# Changing a minibinder against a winged helix-turn-helix regulator

The surface this binder came to cover was largely helical, with nonpolar side chains bordered by charged residues and loops. It belonged to a winged helix-turn-helix transcriptional regulator from a species of Allokutzneria. All structures and binding outcomes here were computed, not measured.

Target sequence: MTVQLGATARDSGSCGGDLGPSGCQAHRVLDLIDGKWSVDVLLALKHGPVRHGQLRRAIGGVSQKMLTQTLRDLERARLVSREVRESTVTTVEYSLAPAGHSLLALLRQMHDWAVENISRPAYTT

Starting binder: SLSPEFVAEIAIKFLSRYLKSEELRKKLRRKVLKAFRESGGEDRQAIMMTAMKIFKELLEEEKKS

A model of the two together, with the target as the first chain:
């Protein structure tokens, strides 16, 4: 299922002609990419479900309040899923939704290319 | 999976961070959106590759100036 951008729908007011302004799901995701912790959270969820405390420890330097807000924003954008697991105790875990996996793969590809071409390779030979 | 339209917008936003010139950032956006519109339904990977190709050309232009 393709994520629908507002450039084709009248419901969102054509989203500004250049693939959407306010109100579109794409706009929300673009704002999240600028967030300080969003990409770190996506990376930390790459390998499956993780609890809030484990996420905080894995990322480092993020406050509980900021991590909670970041997770809420990512869940609202449907990039992260929040799941309640009921085994011996009830636990809450976070994982990447399918769109979250797709976004992370795209961002990593562009990031790796940019690092190789912008940060100048270390040619010490 | 993400639509090609969404990929174009993400690529523009992410790659613009590596261009210092506002003129070139505007040029990147214009060229990527034009290529997307002319592609006639290219898939996500094709749009991403096109955006990176355009960005590489603009980066070379910026380095020469």
């Amino acid at each position: 299922m393709t994520v629908q951008l507002g450039a084709t729908a009248r419901d969102s007011g054509s989203c500004g002609g250049d693939l959407g302004p306010s109100g579109c799901q794409a706009h929300r995701v673009l704002d999240l990419i600028d967030g300080k912790w969003s990409v770190d959270v996506l990376l930390a969820l790459k390998h499956g479900p993780v609890r809030h405390g484990q996420l905080r420890r894995a990322i480092g330097g993020v406050s509980q309040k900021m991590l909670t807000q970041t997770l809420r924003d990512l869940e609202r954008a449907r990039l992260v899923s929040r799941e309640v697991r009921e085994s011996t105790v009830t636990t809450v875990e976070y994982s990447l939704a399918p769109a979250g996996h797709s976004l992370l793969a795209l961002l990593r590809q562009m990031h790796d290319w940019a690092v190789e071409n912008i940060s100048r390779p270390a040619y010490t030979t | 999976s993400l639509s090609p339209e969404f990929v174009a917008e993400i690529a523009i936003k992410f790659l613009s961070r590596y261009l210092k010139s506002e003129e070139l950032r505007k040029k990147l956006r214009r060229k990527v959106l034009k290529a997307f519109r002319e592609s006639g339904g290219e898939d996500r990977q094709a749009i991403m590759m096109t955006a990176m190709k355009i960005f590489k050309e603009l980066l070379e232009e910026e380095k020469k100036s």

The binder had 65 residues in three helices and initially could not be placed reliably on the target. Each mutant was made from the template, meaning the best design up to that point.

## E9D and K56P

With E9D and K56P, the complex was predicted to form less readily, so the template stayed. Neither design had a trustworthy placement, leaving no contacts to explain the difference. Proline lacks a backbone amide hydrogen and may have disturbed binder helix 3.

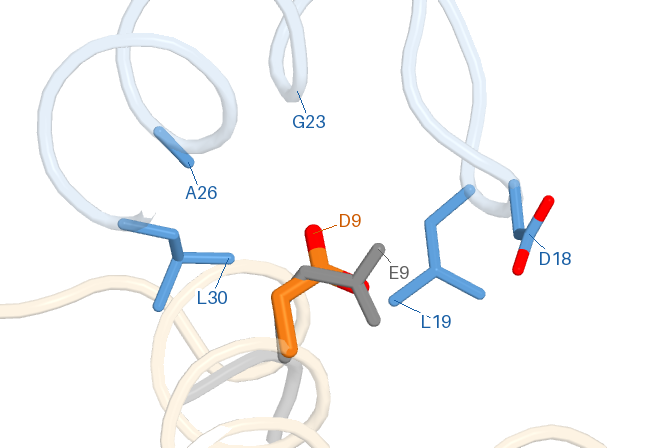
E9D, with the old side chain gray, the new one orange, and target residues including Leu19, Ala26 and Leu30 blue. The close-ups each come from a single predicted structure, whose polar contacts are dashed; only those that persist from model to model count as bonds in the text.

## S3P, F6N, V7S and Y18D

For this mutant, predicted binding strength shrank, and it was discarded. Its placement was again uncertain. Besides adding proline to the opening loop, it made three positions in binder helix 1 more polar, perhaps removing useful hydrophobic surface.

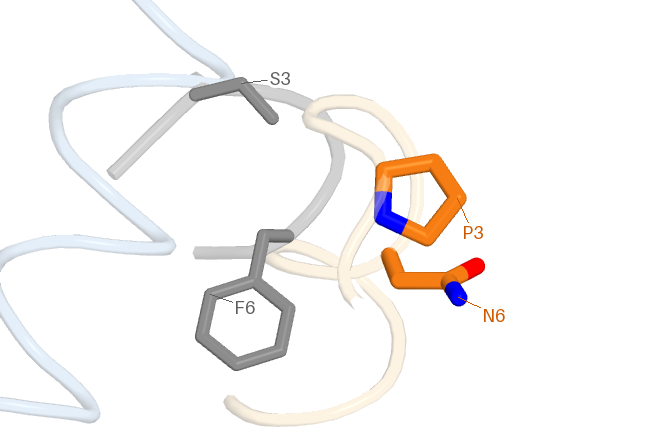
F6N and S3P, with the old binder overlaid on the new pose and no target residue near enough to draw.

## R44Q and L59E

Introducing R44Q and L59E raised predicted binding greatly, giving a new template with a defined placement. From binder helix 3, Gln44 grazed target Leu106 and Gln109, while Glu59 brushed target Asn117, Ile118 and Arg120. An acid near that arginine may have helped, but such light contacts hardly explained so large a gain.

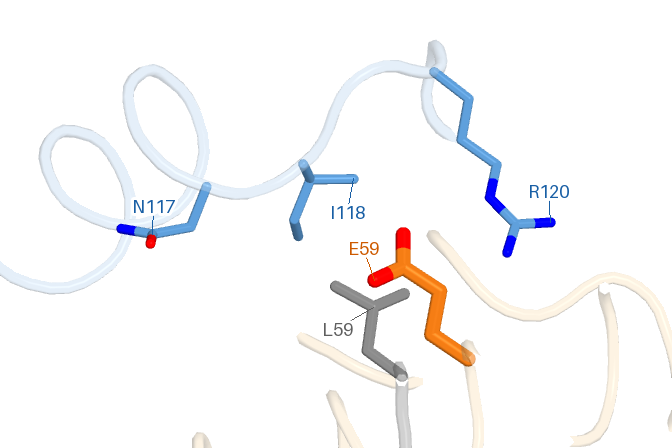
L59E beside target Asn117, Ile118 and Arg120.

## F6V

Once F6V was made, binding was expected to be better, and the change was kept. In binder helix 1, Phe6 had rested against target Val29 alone, whereas Val6 also met target Gln25 and Ala26. The smaller side chain probably let the helices nest more closely.

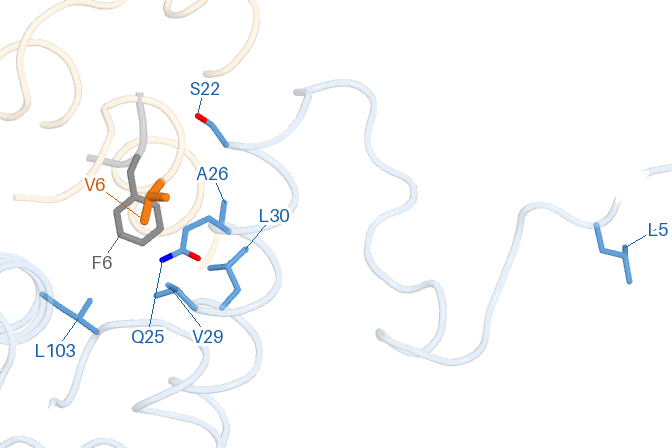
F6V among target residues including Gln25, Ala26 and Val29.

## V7K, R17A, Q44L and E59L

After these changes, the complex was predicted to form far less readily, and none was retained. In the template, binder Val7 touched target Leu106, binder Arg17 shared a backbone hydrogen bond with target Tyr123, and binder Glu59 now formed a salt bridge with target Arg120. The mutant could not be placed reliably. Putting lysine beside a leucine was one plausible cost among several.

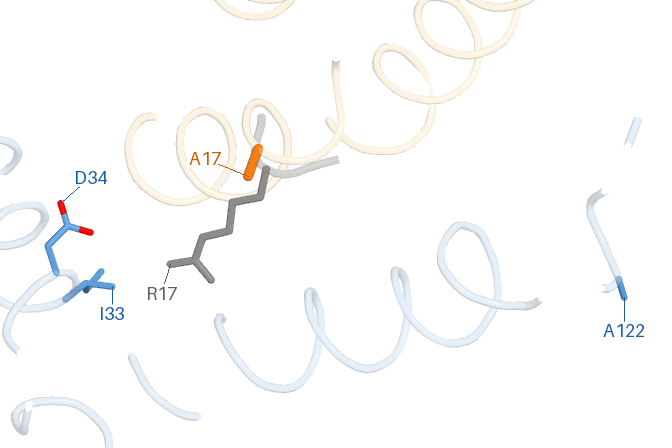
R17A near target Ile33, Asp34 and Ala122.

## F14V

For F14V, computed binding strength fell, so the template kept phenylalanine. In binder helix 1, Phe14 had spanned target Met110 and Ala114. Valine reached only the methionine, and a new contact between binder Leu15 and that same residue apparently did not compensate. Shorter reach or valine's weaker preference for helices could have been responsible.

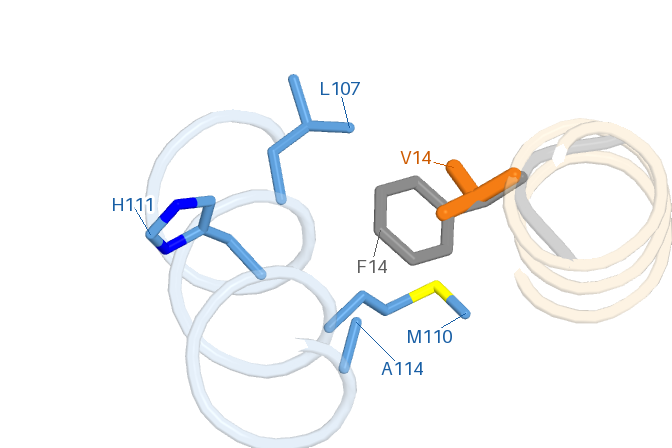
F14V facing target Leu107, Met110, His111 and Ala114.

## Y18F and F55I

Introducing Y18F and F55I lowered predicted binding sharply, and both were dropped. Binder Phe18 kept the ring's contacts with target Ile118, Pro121 and Ala122 and added Ala114, but the backbone hydrogen bond to target Arg120 disappeared. Binder Ile55 held target Trp113 but lost Ile118.

Elsewhere, binder Leu15 left target Trp113, and binder Lys20 approached the similarly charged target Arg120. These shifts seemingly outweighed new hydrogen bonds from binder Glu59 to target Ser119.

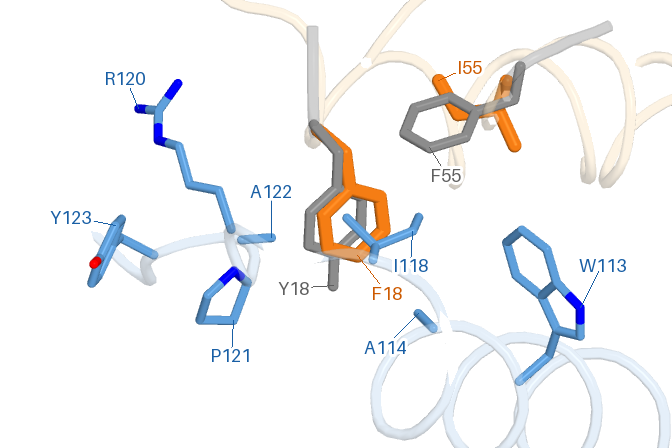
Y18F and F55I with target residues including Trp113, Ile118 and Arg120.

## E5R, E9P, M48A and K56E

With these changes, binding was expected to be much poorer, and the template stood. Binder Glu5 and Glu9 had covered target Leu19, Ser22 and Ala26, while binder Met48 and Lys56 had engaged target Leu106, Met110, Trp113 and Asn117. No dependable placement survived. Proline within helix 1 was a reasonable suspect, though it was not tested alone.

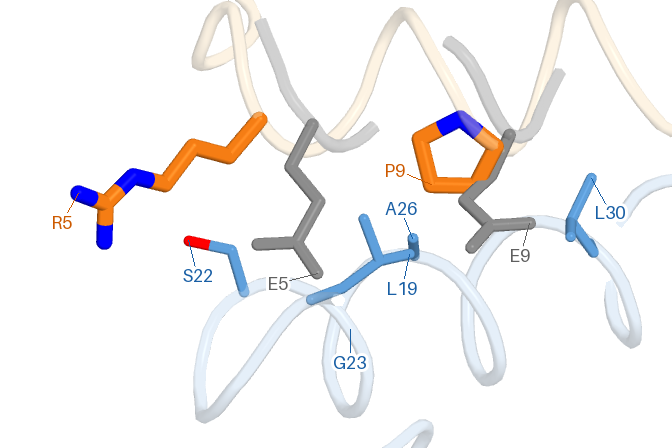
E9P and E5R near target Leu19, Ser22 and Ala26.

## F14E

With F14E, the complex was predicted to form about as readily, leaving the template unchanged. Like valine, binder Glu14 kept target Met110 and lost Ala114, while binder Ala11 and Leu15 both gained contact with the methionine. Losing the alanine contact therefore seemed insufficient to explain F14V. Glutamate's longer, more helix-friendly side chain may have made the difference.

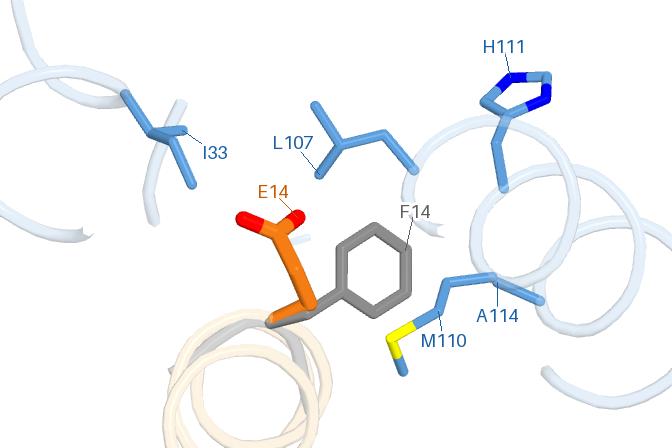
F14E with target residues including Met110, His111 and Ala114.

## V6W and V7I

For V6W with V7I, modelled binding strength declined, and the pair was set aside. Binder Trp6 still met target Gln25, Ala26 and Val29, binder Ile7 still met target Leu106, and binder Lys13 gained a contact with target Asp34. The contacts did not explain the decline, although F6V had also suggested that position 6 favored a small residue.

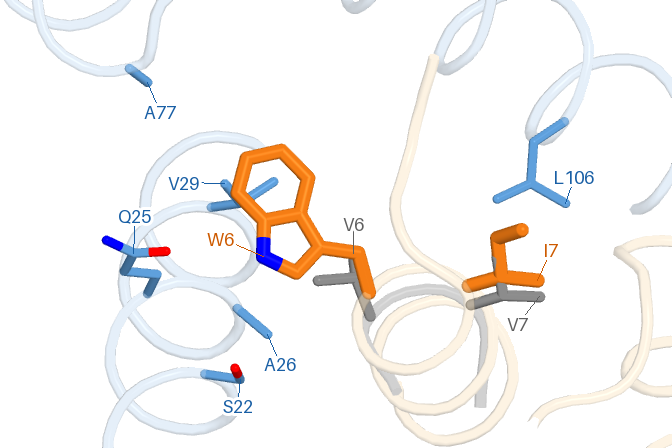
V6W and V7I near target Gln25, Ala26, Val29 and Leu106.

## M52H and F55M

Introducing M52H and F55M cut predicted binding severely, so neither was kept. In binder helix 3, Met52 and Phe55 had both leaned against target Trp113, with Phe55 also reaching target Ile118. The mutant's position became uncertain. A polar histidine and the loss of the phenyl ring probably spoiled this hydrophobic cluster.

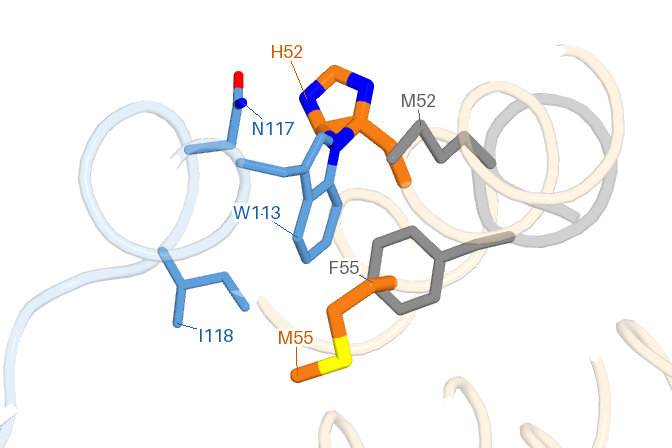
M52H and F55M beside target Trp113, Asn117 and Ile118.

## E5T and R17K

After E5T and R17K, binding was expected to be comparable, and the template stayed. Binder Thr5 kept target Ser22 but lost Leu19, and binder Met48 slipped off target Met110. Binder Lys17 preserved the hydrogen bond to target Tyr123, understandably for a bond joining two backbones.

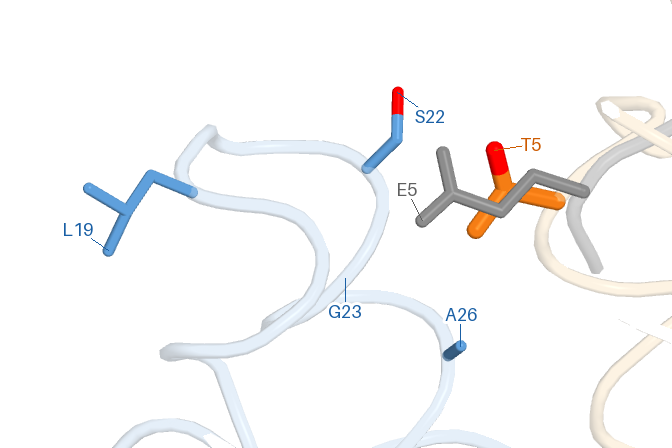
E5T near target Leu19, Ser22, Gly23 and Ala26.

## E9V and M48I

With E9V and M48I, the complex was predicted to form about as readily, and the pair was not adopted. Binder Val9 added target Leu19 and Leu30 to the existing Ala26 contact. Binder Ile48 kept target Leu106 but traded Met110 for Gln109, while binder Ala11 and Leu15 picked up the methionine. Extra nonpolar contact brought no evident benefit.

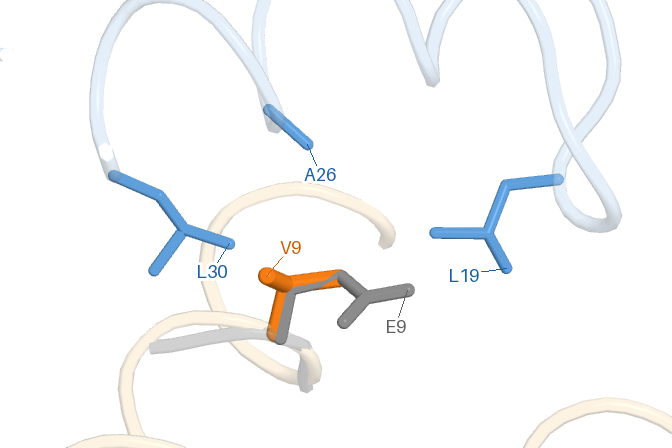
E9V facing target Leu19, Ala26 and Leu30.

## K13P, Y18A, M48L and E59V

For this mutant, predicted binding strength dropped steeply, and it was rejected. The changes removed the charges that paired binder Lys13 and Glu59 with target Asp34 and Arg120, along with the binder Tyr18 ring that lay against the target's Ile118 loop. They also put proline inside helix 1. With no reliable placement left, the causes could not be separated.

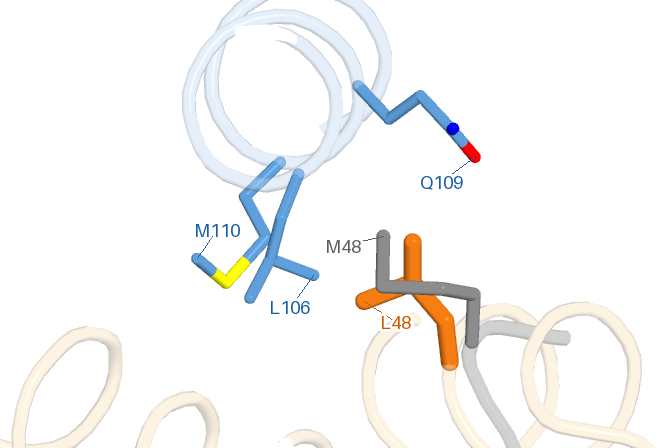
M48L beside target Leu106, Gln109 and Met110.

## Y18R and K56L

Introducing Y18R and K56L lowered computed binding greatly, so the template remained. Binder Arg18 touched only target Ile118, giving up Pro121, Ala122 and the backbone hydrogen bond to Arg120. Binder Leu56 found no lasting partner, whereas lysine had lain along target Trp113 and hydrogen-bonded to the backbone of target Asn117. Either loss could have mattered.

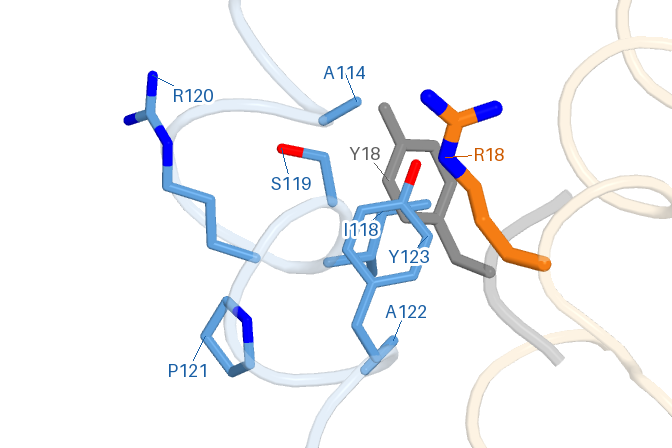
Y18R with target residues including Ile118, Arg120, Pro121 and Ala122.

## I10V and K13H

With I10V and K13H, binding was expected to be better, and this mutant became the template. Binder Val10 kept target Ile33 and Leu106, exchanging Val29 and Met110 for Leu103. Binder His13 stayed against target Leu30 and replaced the salt bridge to target Asp34 with a hydrogen bond. Helix 1 may have settled more comfortably. Binder Ala11 and Leu15 also gained target Met110, but that had happened before without benefit.

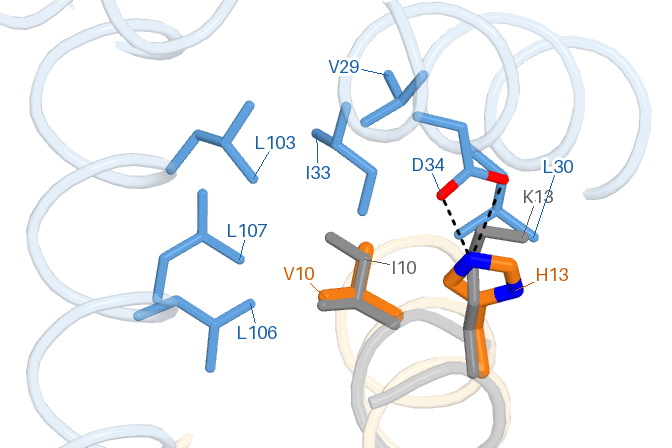
I10V and K13H near target Leu30, Ile33, Asp34, Leu103 and Leu106.

## A11V, R17K, A51G and S65N

After these changes, the complex was predicted to form more readily, and all were carried forward. Binder Val11 remained on target Met110, and binder Lys17 added a salt bridge to target Asp34 while keeping its backbone bond to target Tyr123. Binder Gln44 gained a hydrogen bond to the backbone of target Ser102. Binder positions 51 and 65 had no persistent partners before or after. The salt bridge may have helped, although R17K had brought no gain alongside E5T.

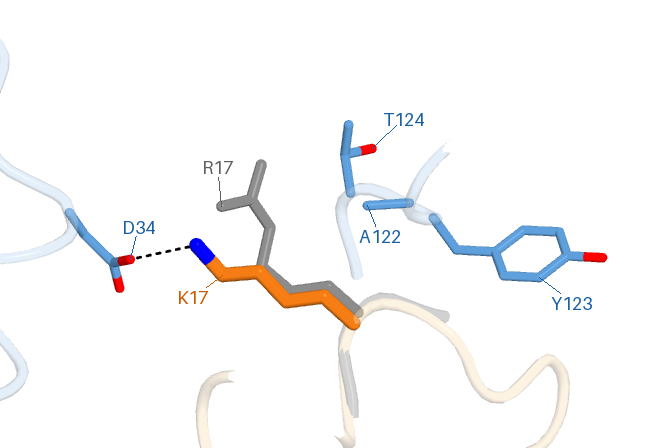
R17K with target Asp34, Ala122, Tyr123 and Thr124.

## F14Y, Q44R, M52F and E59L

For this mutant, predicted binding strength held roughly steady, and the template was retained. Binder Tyr14 kept target Met110 but lost His111 and Ala114, while binder Phe52 preserved contact with target Met110 and Trp113. Binder Arg44 disengaged, and binder Leu59 only skimmed target Arg120. Positions 44 and 59 had reverted to their starting residues, so the early pair of changes appeared dispensable in this setting.

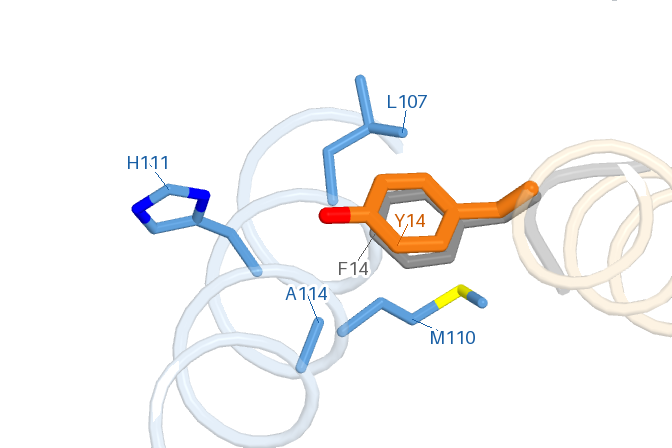
F14Y facing target Leu107, Met110, His111 and Ala114.

## L2D, K17E, R25T and E59V

Introducing these changes reduced predicted binding drastically, and they were discarded. In the binder's opening loop, Leu2 had covered target Ala99, Ser102 and Leu103, but aspartate kept only the alanine. Binder Glu17 lost its bond to target Tyr123 and faced target Asp34 with a like charge, probably repelling it. Binder Thr25 and Val59 had no stable partners, and binder Tyr18 and Lys56 lost their hydrogen bonds to the target.

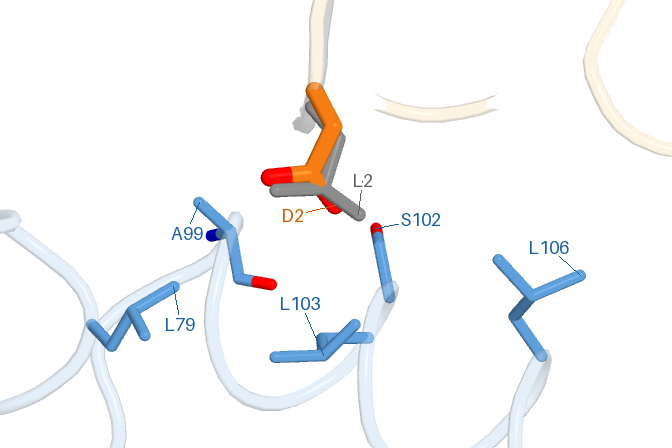
L2D near target residues including Ala99, Ser102 and Leu103.

## The resulting binder

The best design came from the A11V, R17K, A51G and S65N mutant, which also inherited R44Q, L59E, F6V, I10V and K13H. It had a confidently modelled interface and far better predicted binding than the start.

Final binder: SLSPEVVAEVVIHFLSKYLKSEELRKKLRRKVLKAFRESGGEDQQAIMMTGMKIFKELEEEEKKN

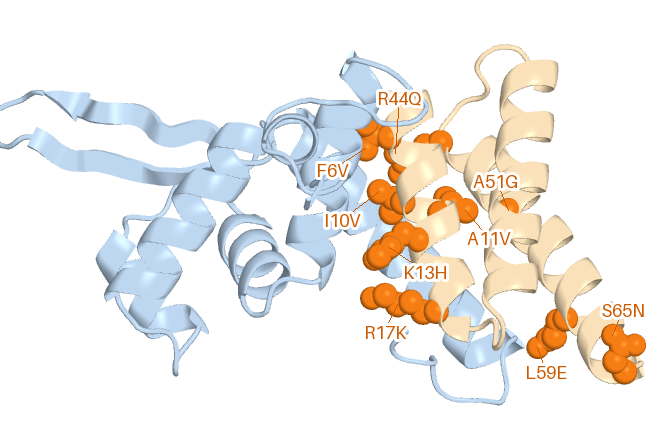
The whole final complex, with the target pale blue, the binder pale orange and side chains that differ from the start as orange spheres.

## What this target wanted from a binder

The predictions favored a mostly nonpolar face on binder helices 1 and 3. Compact valines suited position 6, against target Ala26 and Val29, and position 10, against target Ile33, Leu103 and Leu106. Binder Val11, Phe14, Leu15 and Met48 surrounded target Met110, while binder Met52, Phe55 and Lys56 covered target Trp113. Position 14 tolerated glutamate and, among other changes, tyrosine, but fared worse with valine.

At the edges, the favored design set binder Leu2 against target Leu103 and binder Tyr18 along the target loop from Ile118 to Ala122. It offered target Asp34 a hydrogen-bonding histidine at binder position 13 and a positive lysine at 17.

The predictions disfavored mutants with proline inside a helix, a bulky ring at position 6, an acid at 2 or 17, or replacements for binder Tyr18, Phe55 or Lys56. Most of these warnings came from combined changes, so the evidence for individual side chains was firmest at positions 6 and 14.